# Side-chain replacements in a nanobody directed at a strand-rich bacterial surface

A site built largely from β-strands poses two chemical problems at once. Any exposed backbone needs hydrogen-bond partners in the proper geometry, while the side chains set hydrophobic groups close to polar and charged ones that are costly to strip of water. The target here, a bacterial gamma-butyrobetaine hydroxylase-like N-terminal domain-containing protein, presents such a site to a nanobody (VHH) of 122 residues. All structures and outcomes below are computed predictions, not laboratory measurements.

Target sequence: MKITTISIFMSDLAIAWDDQTSGVIELKKLRKLCPCAFCSGEKDVFGNVYKGKRTLSENSYRLLRFEKVGLYGIRLFWADGHHDGIYTYEMLKSLTENEN

Starting nanobody: QVQLQESGGGLVQAGGSLRLSCTTSGFTYDAYLVSWFRQAPGEEREFVGAIWVNVDRTYYADSVKGRFTISRDNAKNTFYLQMNSLKTEDTAVYYCAAPRSPFWSPGEDQYWGQGTQVTVSS

Structure prediction before any mutation:
């Protein structure tokens, strides 16, 4: 599964795949679902989940750019400086299917 | 090889309508964003609206919402800007644009058409 096109525009990220499917994901949704340990949480040895607290601003939902990570995902770079999340192609495709 | 060609500009009375066309060719990726911009004399180019190829998603500047509609020809790489209820302040050169890369962010280079003049008289 490969991304053939990806573009940032307005409040959306648009993606097309090599199976000729495409979709759009709202940037707010991408930020809220950021998969990094800080945003999604980490478990300790007792099973408790700890998430970092953050104050989100308008810049937290403005996406500046992205970079490919290996053959399996992309890293998103937000205007508030957050760039810890790596979004797998599987995650992105699942999100585009929910938006269609 | 990529080309964008606008057409359909002209002189129209205020309150009238006009349809612009943007014909695209030579693109090698599955989806791209086609945008419309306009520029009046002495002003900076301003965003008018955009459409994503293969998804039903359109975007409009507040100044044109409800008056302008962007659409695509089903079988062709032709995009339309339908302009209704035209005002004298809509007078400008209108451009279509599309990303130069399949992996594109705002502020990066775009392909641009040559522009088509729209003049709205009172």
């Amino acid at each position: 599964m490969k991304i053939t096109t990806i573009s940032i525009f307005m409040s959306d990220l648009a993606i097309a795949w090599d199976d000729q499917t495409s979709g759009v994901i709202e940037l707010k949704k991408l930020r809220k679902l950021c998969p990094c340990a800080f945003c999604s949480g980490e478990k300790d040895v007792f099973g408790n989940v700890y998430k970092g607290k953050r104050t989100l601003s308008e810049n937290s939902y403005r996406l500046l750019r992205f970079e490919k990570v290996g053959l399996y995902g992309i890293r998103l770079f937000w205007a508030d400086g957050h760039h810890d999340g790596i979004y797998t192609y599987e995650m992105l495709k699942s999100l585009t299917e929910n938006e269609n | 090889q990529v080309q964008l060609q606008e057409s359909g500009g002209g002189l129209v009375q205020a309150g009238g309508s006009l349809r612009l066309s943007c014909t695209t060719s030579g693109f090698t990726y599955d989806a791209y964003l086609v945008s419309w911009f306009r520029q009046a004399p002495g002003e900076e180019r301003e965003f008018v609206g955009a459409i994503w190829v293969n998804v039903d998603r359109t975007y409009y500047a507040d100044s044109v919402k409800g008056r302008f509609t962007i659409s695509r020809d089903n079988a062709k790489n032709t995009f339309y800007l339908q302009m209704n209820s035209l005002k004298t302040e809509d007078t400008a050169v209108y451009y279509c644009a599309a990303p130069r890369s399949p992996f594109w962010s705002p502020g990066e280079d775009q392909y641009w058409g040559q522009g088509t003049q729209v003049t709205v008289s009172s």

Numbering is sequential along each chain and follows no antibody scheme. Target residues are labelled as such, and all others belong to the binder, whose three variable loops are CDR1, CDR2 and CDR3. Each mutant is made from the running best, initially the starting nanobody, and compared with it.

In the starting model, L33, F47, A50, W52 and Y59 surround target F9, while R57 and Y59 make polar contacts with target D12. In CDR3, the backbone of P102 and W104 pairs with the target strand that carries I6 and I8.

## The loops around target F9

For D30Q with Y59I, the predicted direction of binding is downward. D30 only grazes target T5, whereas Y59 lies against target F9, M10 and D12 and hydrogen-bonds to the last. Isoleucine has neither the ring nor the hydroxyl, which makes Y59I the likelier cause. However, the mutant cannot be placed reliably on the target, and the two replacements are not separated.

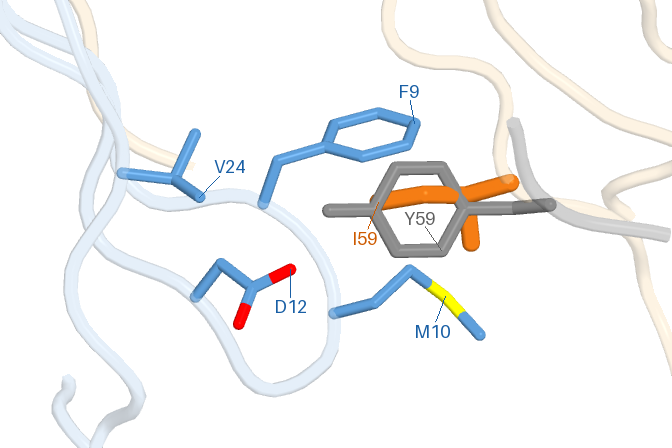
Y59I beside target F9, M10, D12 and V24, with the old side chain gray, the new one orange and target residues blue. Dashes in these pictures mark polar contacts in a single prediction; the description keeps to bonds found in a majority of the models.

Computationally, the binder carrying N54Q binds comparably to the running best. N54 in CDR2 just reaches target S22, and glutamine, one methylene longer, forms a backbone hydrogen bond with that residue. The new bond may do little more than replace one made with water. The starting design is kept.

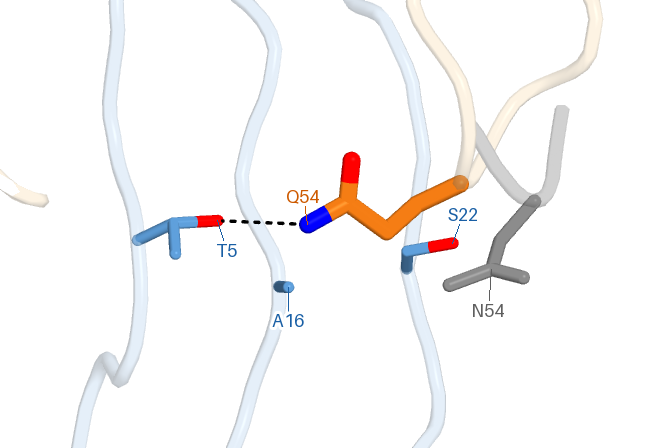
N54Q with target T5, A16 and S22.

Carrying S35L and S105I, the binder is predicted to bind better than the running best. Both serines make only marginal contact. In their place, L35 in CDR1 rests against target F9 and I105 in CDR3 against target I8 and F66. Nearby, F103 gains contact with target T5, and P106 with target F9. Larger nonpolar side chains plausibly cover hydrophobic surface that serine leaves open, although the share due to each is unknown. Both are carried forward.

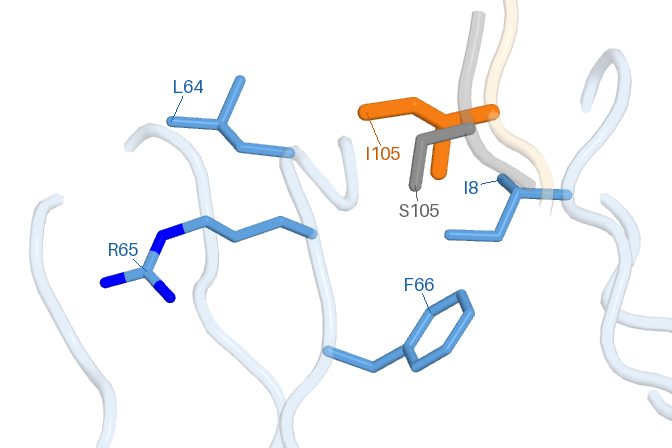
S105I with target I8, L64, R65 and F66.

## CDR2 and target D12

With R57Y, the modelled interaction with the target suffers. R57 forms a salt bridge with target D12 and leans on target V24. Tyrosine retains the latter contact and adds one with target F9, but offers the carboxylate only a neutral hydrogen bond. Y59 also loses its hold on target D12, and V55 leaves target G23. Weaker engagement of the aspartate appears to outweigh new contacts elsewhere with target T5 and R65.

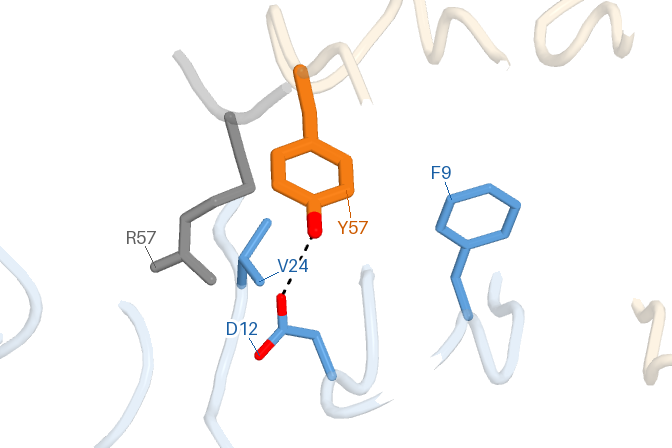
R57Y with target F9, D12 and V24.

Against the target, the form with A50V and R57L is predicted to perform far worse than the running best. No dependable binding geometry emerges, so any explanation rests on the earlier contacts. Leucine cannot form the salt bridge to target D12, and a branched valine may crowd target F9, which the methyl group of A50 already touches. Either or both could be responsible.

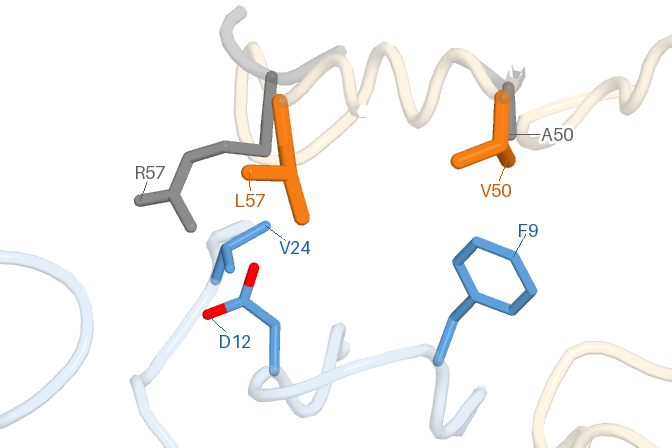
R57L and A50V laid onto the earlier design's pose, with target F9, D12 and V24.

For the mutant combining A50V and V55N, the computed result is a large loss of binding. V55 lies across target S22, G23 and V24, and asparagine would put a polar amide into that contact. Again the complex is too uncertain to supply new contacts. The presence of A50V in two large losses suggests limited room beside target F9, but it is never tested alone.

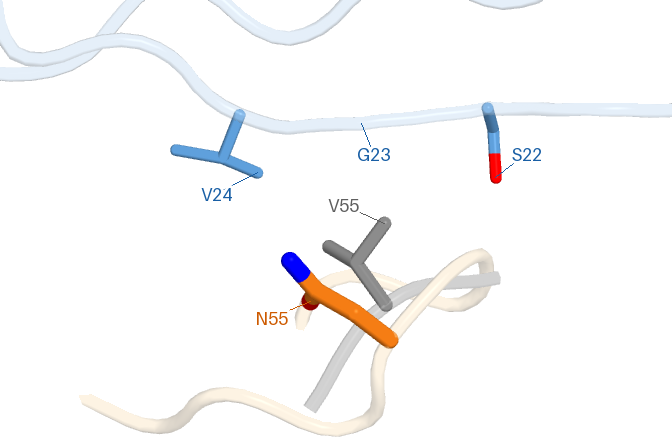
V55N laid onto the earlier design's pose, with target S22, G23 and V24.

With Y59E, predicted binding moves sharply downward. This single replacement removes the ring that covers target F9 and M10, together with the hydrogen bond to target D12. Although the mutant has no reliable placement, the original geometry would bring a negative charge close to that aspartate. Lost packing and repulsion are both plausible causes, and Y59 stays.

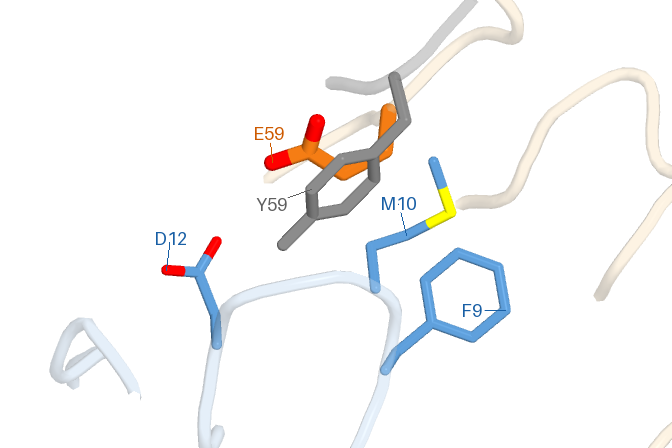
Y59E with target F9, M10 and D12.

## The CDR3 strand pairing and the adjoining turn

Computationally, the P106Q binder compares favorably with the running best. Proline touches target I8 and F9 but has no backbone NH to donate. Glutamine keeps the contact with target F9, pairs its backbone with that of target I8, and hydrogen-bonds to the backbone of target M10. The gain probably reflects a longer strand pairing, supported by the side-chain amide. Q106 joins the running best.

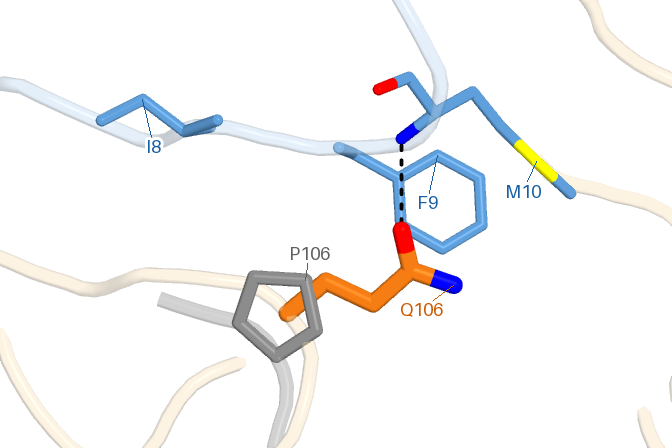
P106Q with target I8, F9 and M10.

Carrying I105L and Q106V, the binder is expected to bind worse than the running best. I105 now touches target I8 and L64, of which leucine retains only the first. Valine still meets target F9 but loses both hydrogen bonds made by Q106. F103 also withdraws from target T4 and T5, while P102 picks up the latter. The missing hydrogen bonds are a reasonable explanation, though the altered shape at 105 may contribute.

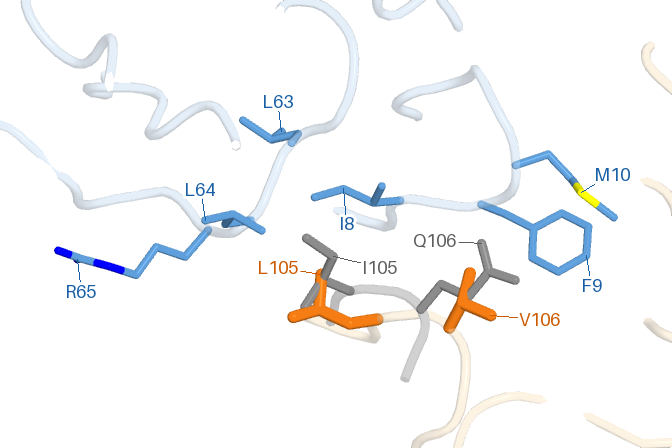
I105L and Q106V with target I8, F9, M10, L63, L64 and R65.

When P102S is combined with W104Y, the predicted interaction suffers. The backbone bonds to target I6 and I8 all survive, which points toward side-chain effects. Y104 lies against target S7, whereas W104 reaches target F9. S102 gains contact with target T5, but F103 loses target T4 and T5. Reduced aromatic packing or a more flexible loop without proline could account for the decline.

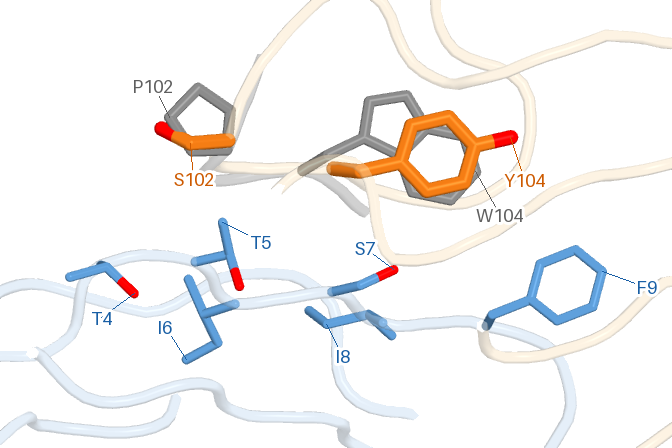
W104Y and P102S along the target strand from T4 to F9.

The form bearing R57E and Y59A performs far worse in the prediction than the running best. These CDR2 replacements remove both polar partners of target D12: one reverses the charge of the salt-bridging residue, and the other cuts tyrosine back to a methyl group. No trustworthy complex results, consistent with the earlier losses involving these positions.

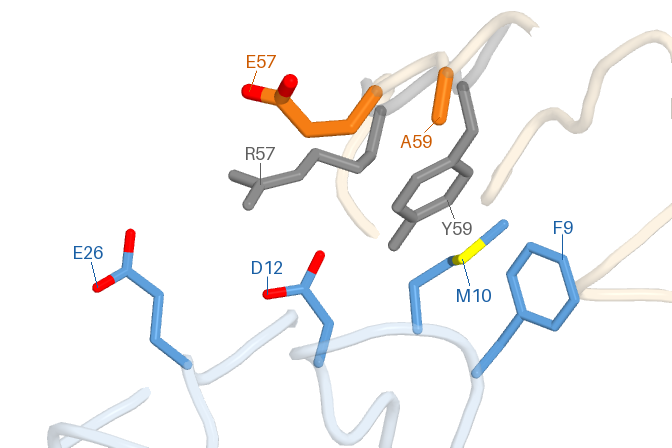
Y59A and R57E laid onto the earlier design's pose, with target F9, M10, D12 and E26.

For W104G together with Q106F, the result is a large loss in modelled binding. Backbone pairing with target I6 and I8 persists, but glycine gives up the tryptophan's contact with target F9 and may loosen the loop. F106 touches target F9 yet cannot reproduce the glutamine's bond to target M10. Strand pairing thus seems insufficient without suitable side chains.

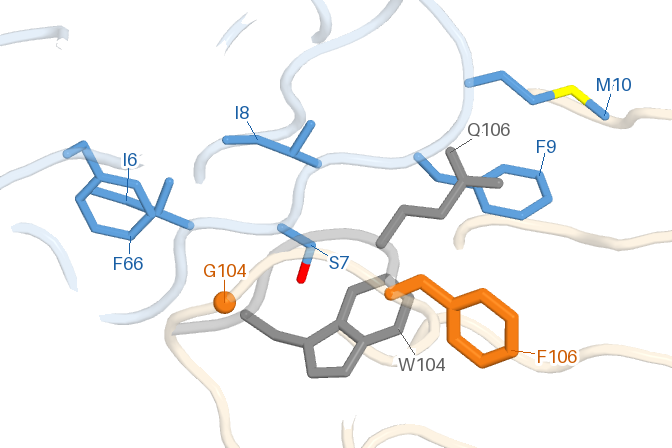
W104G and Q106F with target I6 through M10 and target F66.

## CDR1 and the neighbors of target F9

For A31L with V53S, the predicted direction of binding is upward. A31 in CDR1 only skims the target, whereas leucine settles against target T5, A14, I15 and A16. F103 also gains contact with target I3. Position 53 in CDR2 makes no persistent contact as either valine or serine, so added burial at 31 is the likelier source, although an indirect effect of S53 cannot be excluded. Both replacements are carried forward.

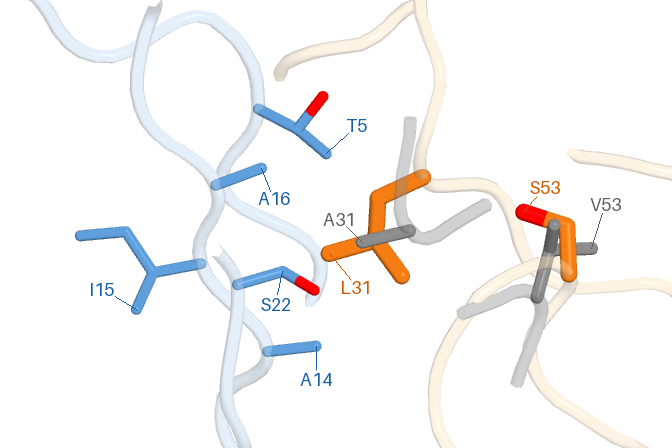
A31L and V53S with target T5, A14, I15, A16 and S22.

Computationally, the binder with L33A and Q106P compares unfavorably with the running best. Alanine no longer reaches target F9, and proline trades the hydrogen bonds to target I8 and M10 for simple contact with target I8. New hydrogen bonds from W52 and N54 apparently do not compensate, and W52, F103 and I105 each lose some packing. The result agrees with the isolated comparison at 106 and leaves the separate cost of L33A unknown.

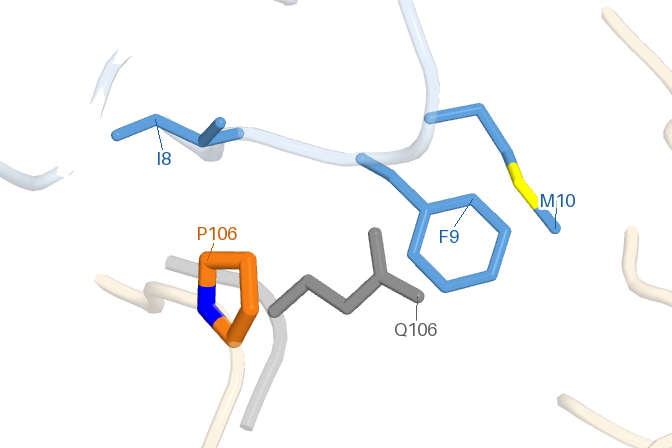
Q106P with target I8, F9 and M10.

Carrying Y59M and Q106Y, the binder is modelled as binding worse than the running best. Methionine keeps the contact with target F9 but relinquishes target M10 and D12. Y106 preserves the backbone pairing and its own contact with target F9, but lacks the bond to target M10, and W104 loses touch with target F9. Nonpolar contact alone seems a poor substitute for the polar interactions lost from this pair.

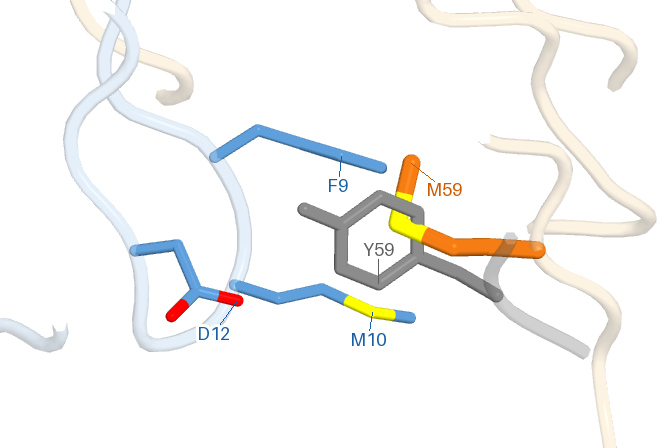
Y59M with target F9, M10 and D12.

## The rim around target T4 and T5

With N54Y, the computed interaction suffers. Where asparagine only brushes target S22, tyrosine lies against target T5, A16 and S22 and hydrogen-bonds to the threonine. Y32 and W104 gain contacts with target S7, while I105 shifts from target L64 to target R65. These mostly added contacts do not explain the loss, and N54 is retained.

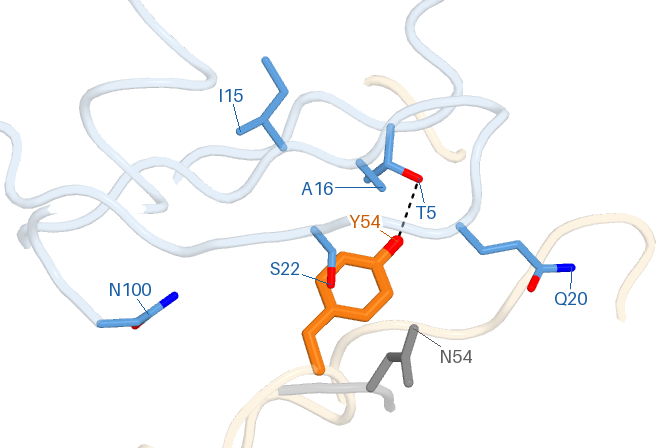
N54Y with target T5, I15, A16, Q20 and S22.

Against the target, the form with N54S and P102H is predicted to perform on a par with the running best. Serine remains as marginal to target S22 as asparagine. Histidine keeps the backbone pairing with target I6 and adds a hydrogen bond to the backbone of target T4. Meanwhile F103 loses target I3, and I105 exchanges target L64 for target R65 and F66. The changes may be minor or may cancel, and neither replacement is adopted.

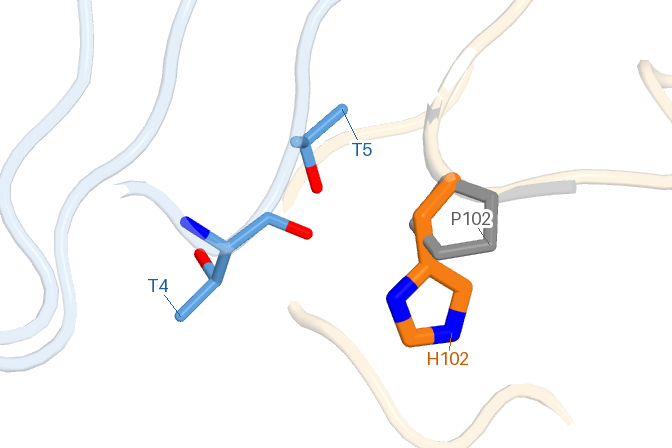
P102H with target T4 and T5.

For F103S, the predicted result is parity with the running best. This CDR3 phenylalanine touches target I3, T4, T5, I6, F66 and K68, whereas serine retains only target F66. I105 again moves from target L64 to target R65 and F66, which might compensate in part, but the contacts do not readily explain why so large a side chain is dispensable. The running best keeps F103.

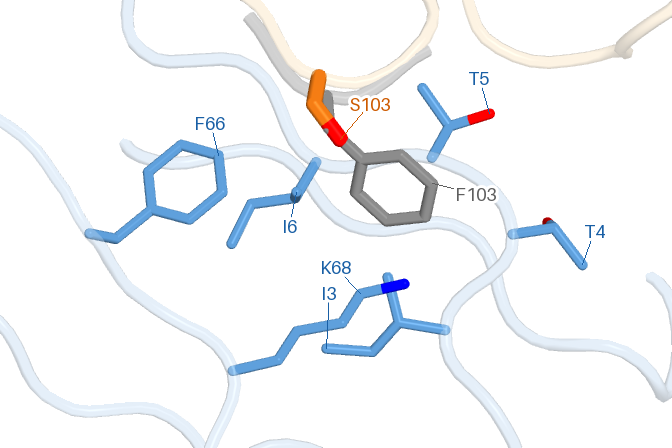
F103S with target I3, T4, T5, I6, F66 and K68.

## The assembled interface

The best design overall carries A31L, S35L, V53S, S105I and P106Q. Its predicted binding ranks far above that of the start, with moderate confidence in the modelled interface.

Final sequence: QVQLQESGGGLVQAGGSLRLSCTTSGFTYDLYLVLWFRQAPGEEREFVGAIWSNVDRTYYADSVKGRFTISRDNAKNTFYLQMNSLKTEDTAVYYCAAPRSPFWIQGEDQYWGQGTQVTVSS

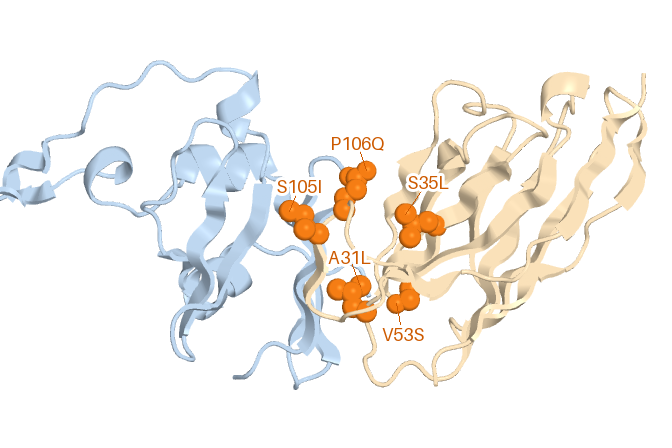
The whole final complex, with the target pale blue, the binder pale orange and side chains that differ from the start as orange spheres.

The predictions favor a binder that encloses target F9 with nonpolar side chains, here L33, L35, F47, A50, W52, Y59 and W104, while giving target D12 both a positive charge at 57 and a tyrosine hydroxyl at 59. Along target I6 and I8, they favor backbone pairing through positions 102, 104 and 106, with glutamine at 106 also reaching the backbone of target M10. Larger aliphatic residues at 31, 35 and 105 accompany predicted gains, although each is introduced with a second replacement.

The changes to avoid, by the same predictions, are those that remove the partners of target D12, place an acid beside it, return proline to 106 or put tyrosine at 54. Paired replacements also argue for keeping position 50 small and tryptophan at 104. Glutamine or serine at 54, histidine at 102 and serine at 103 appear tolerated, so added contact at this rim is a lower priority than preserving the strand pairing and the chemistry around target F9 and D12.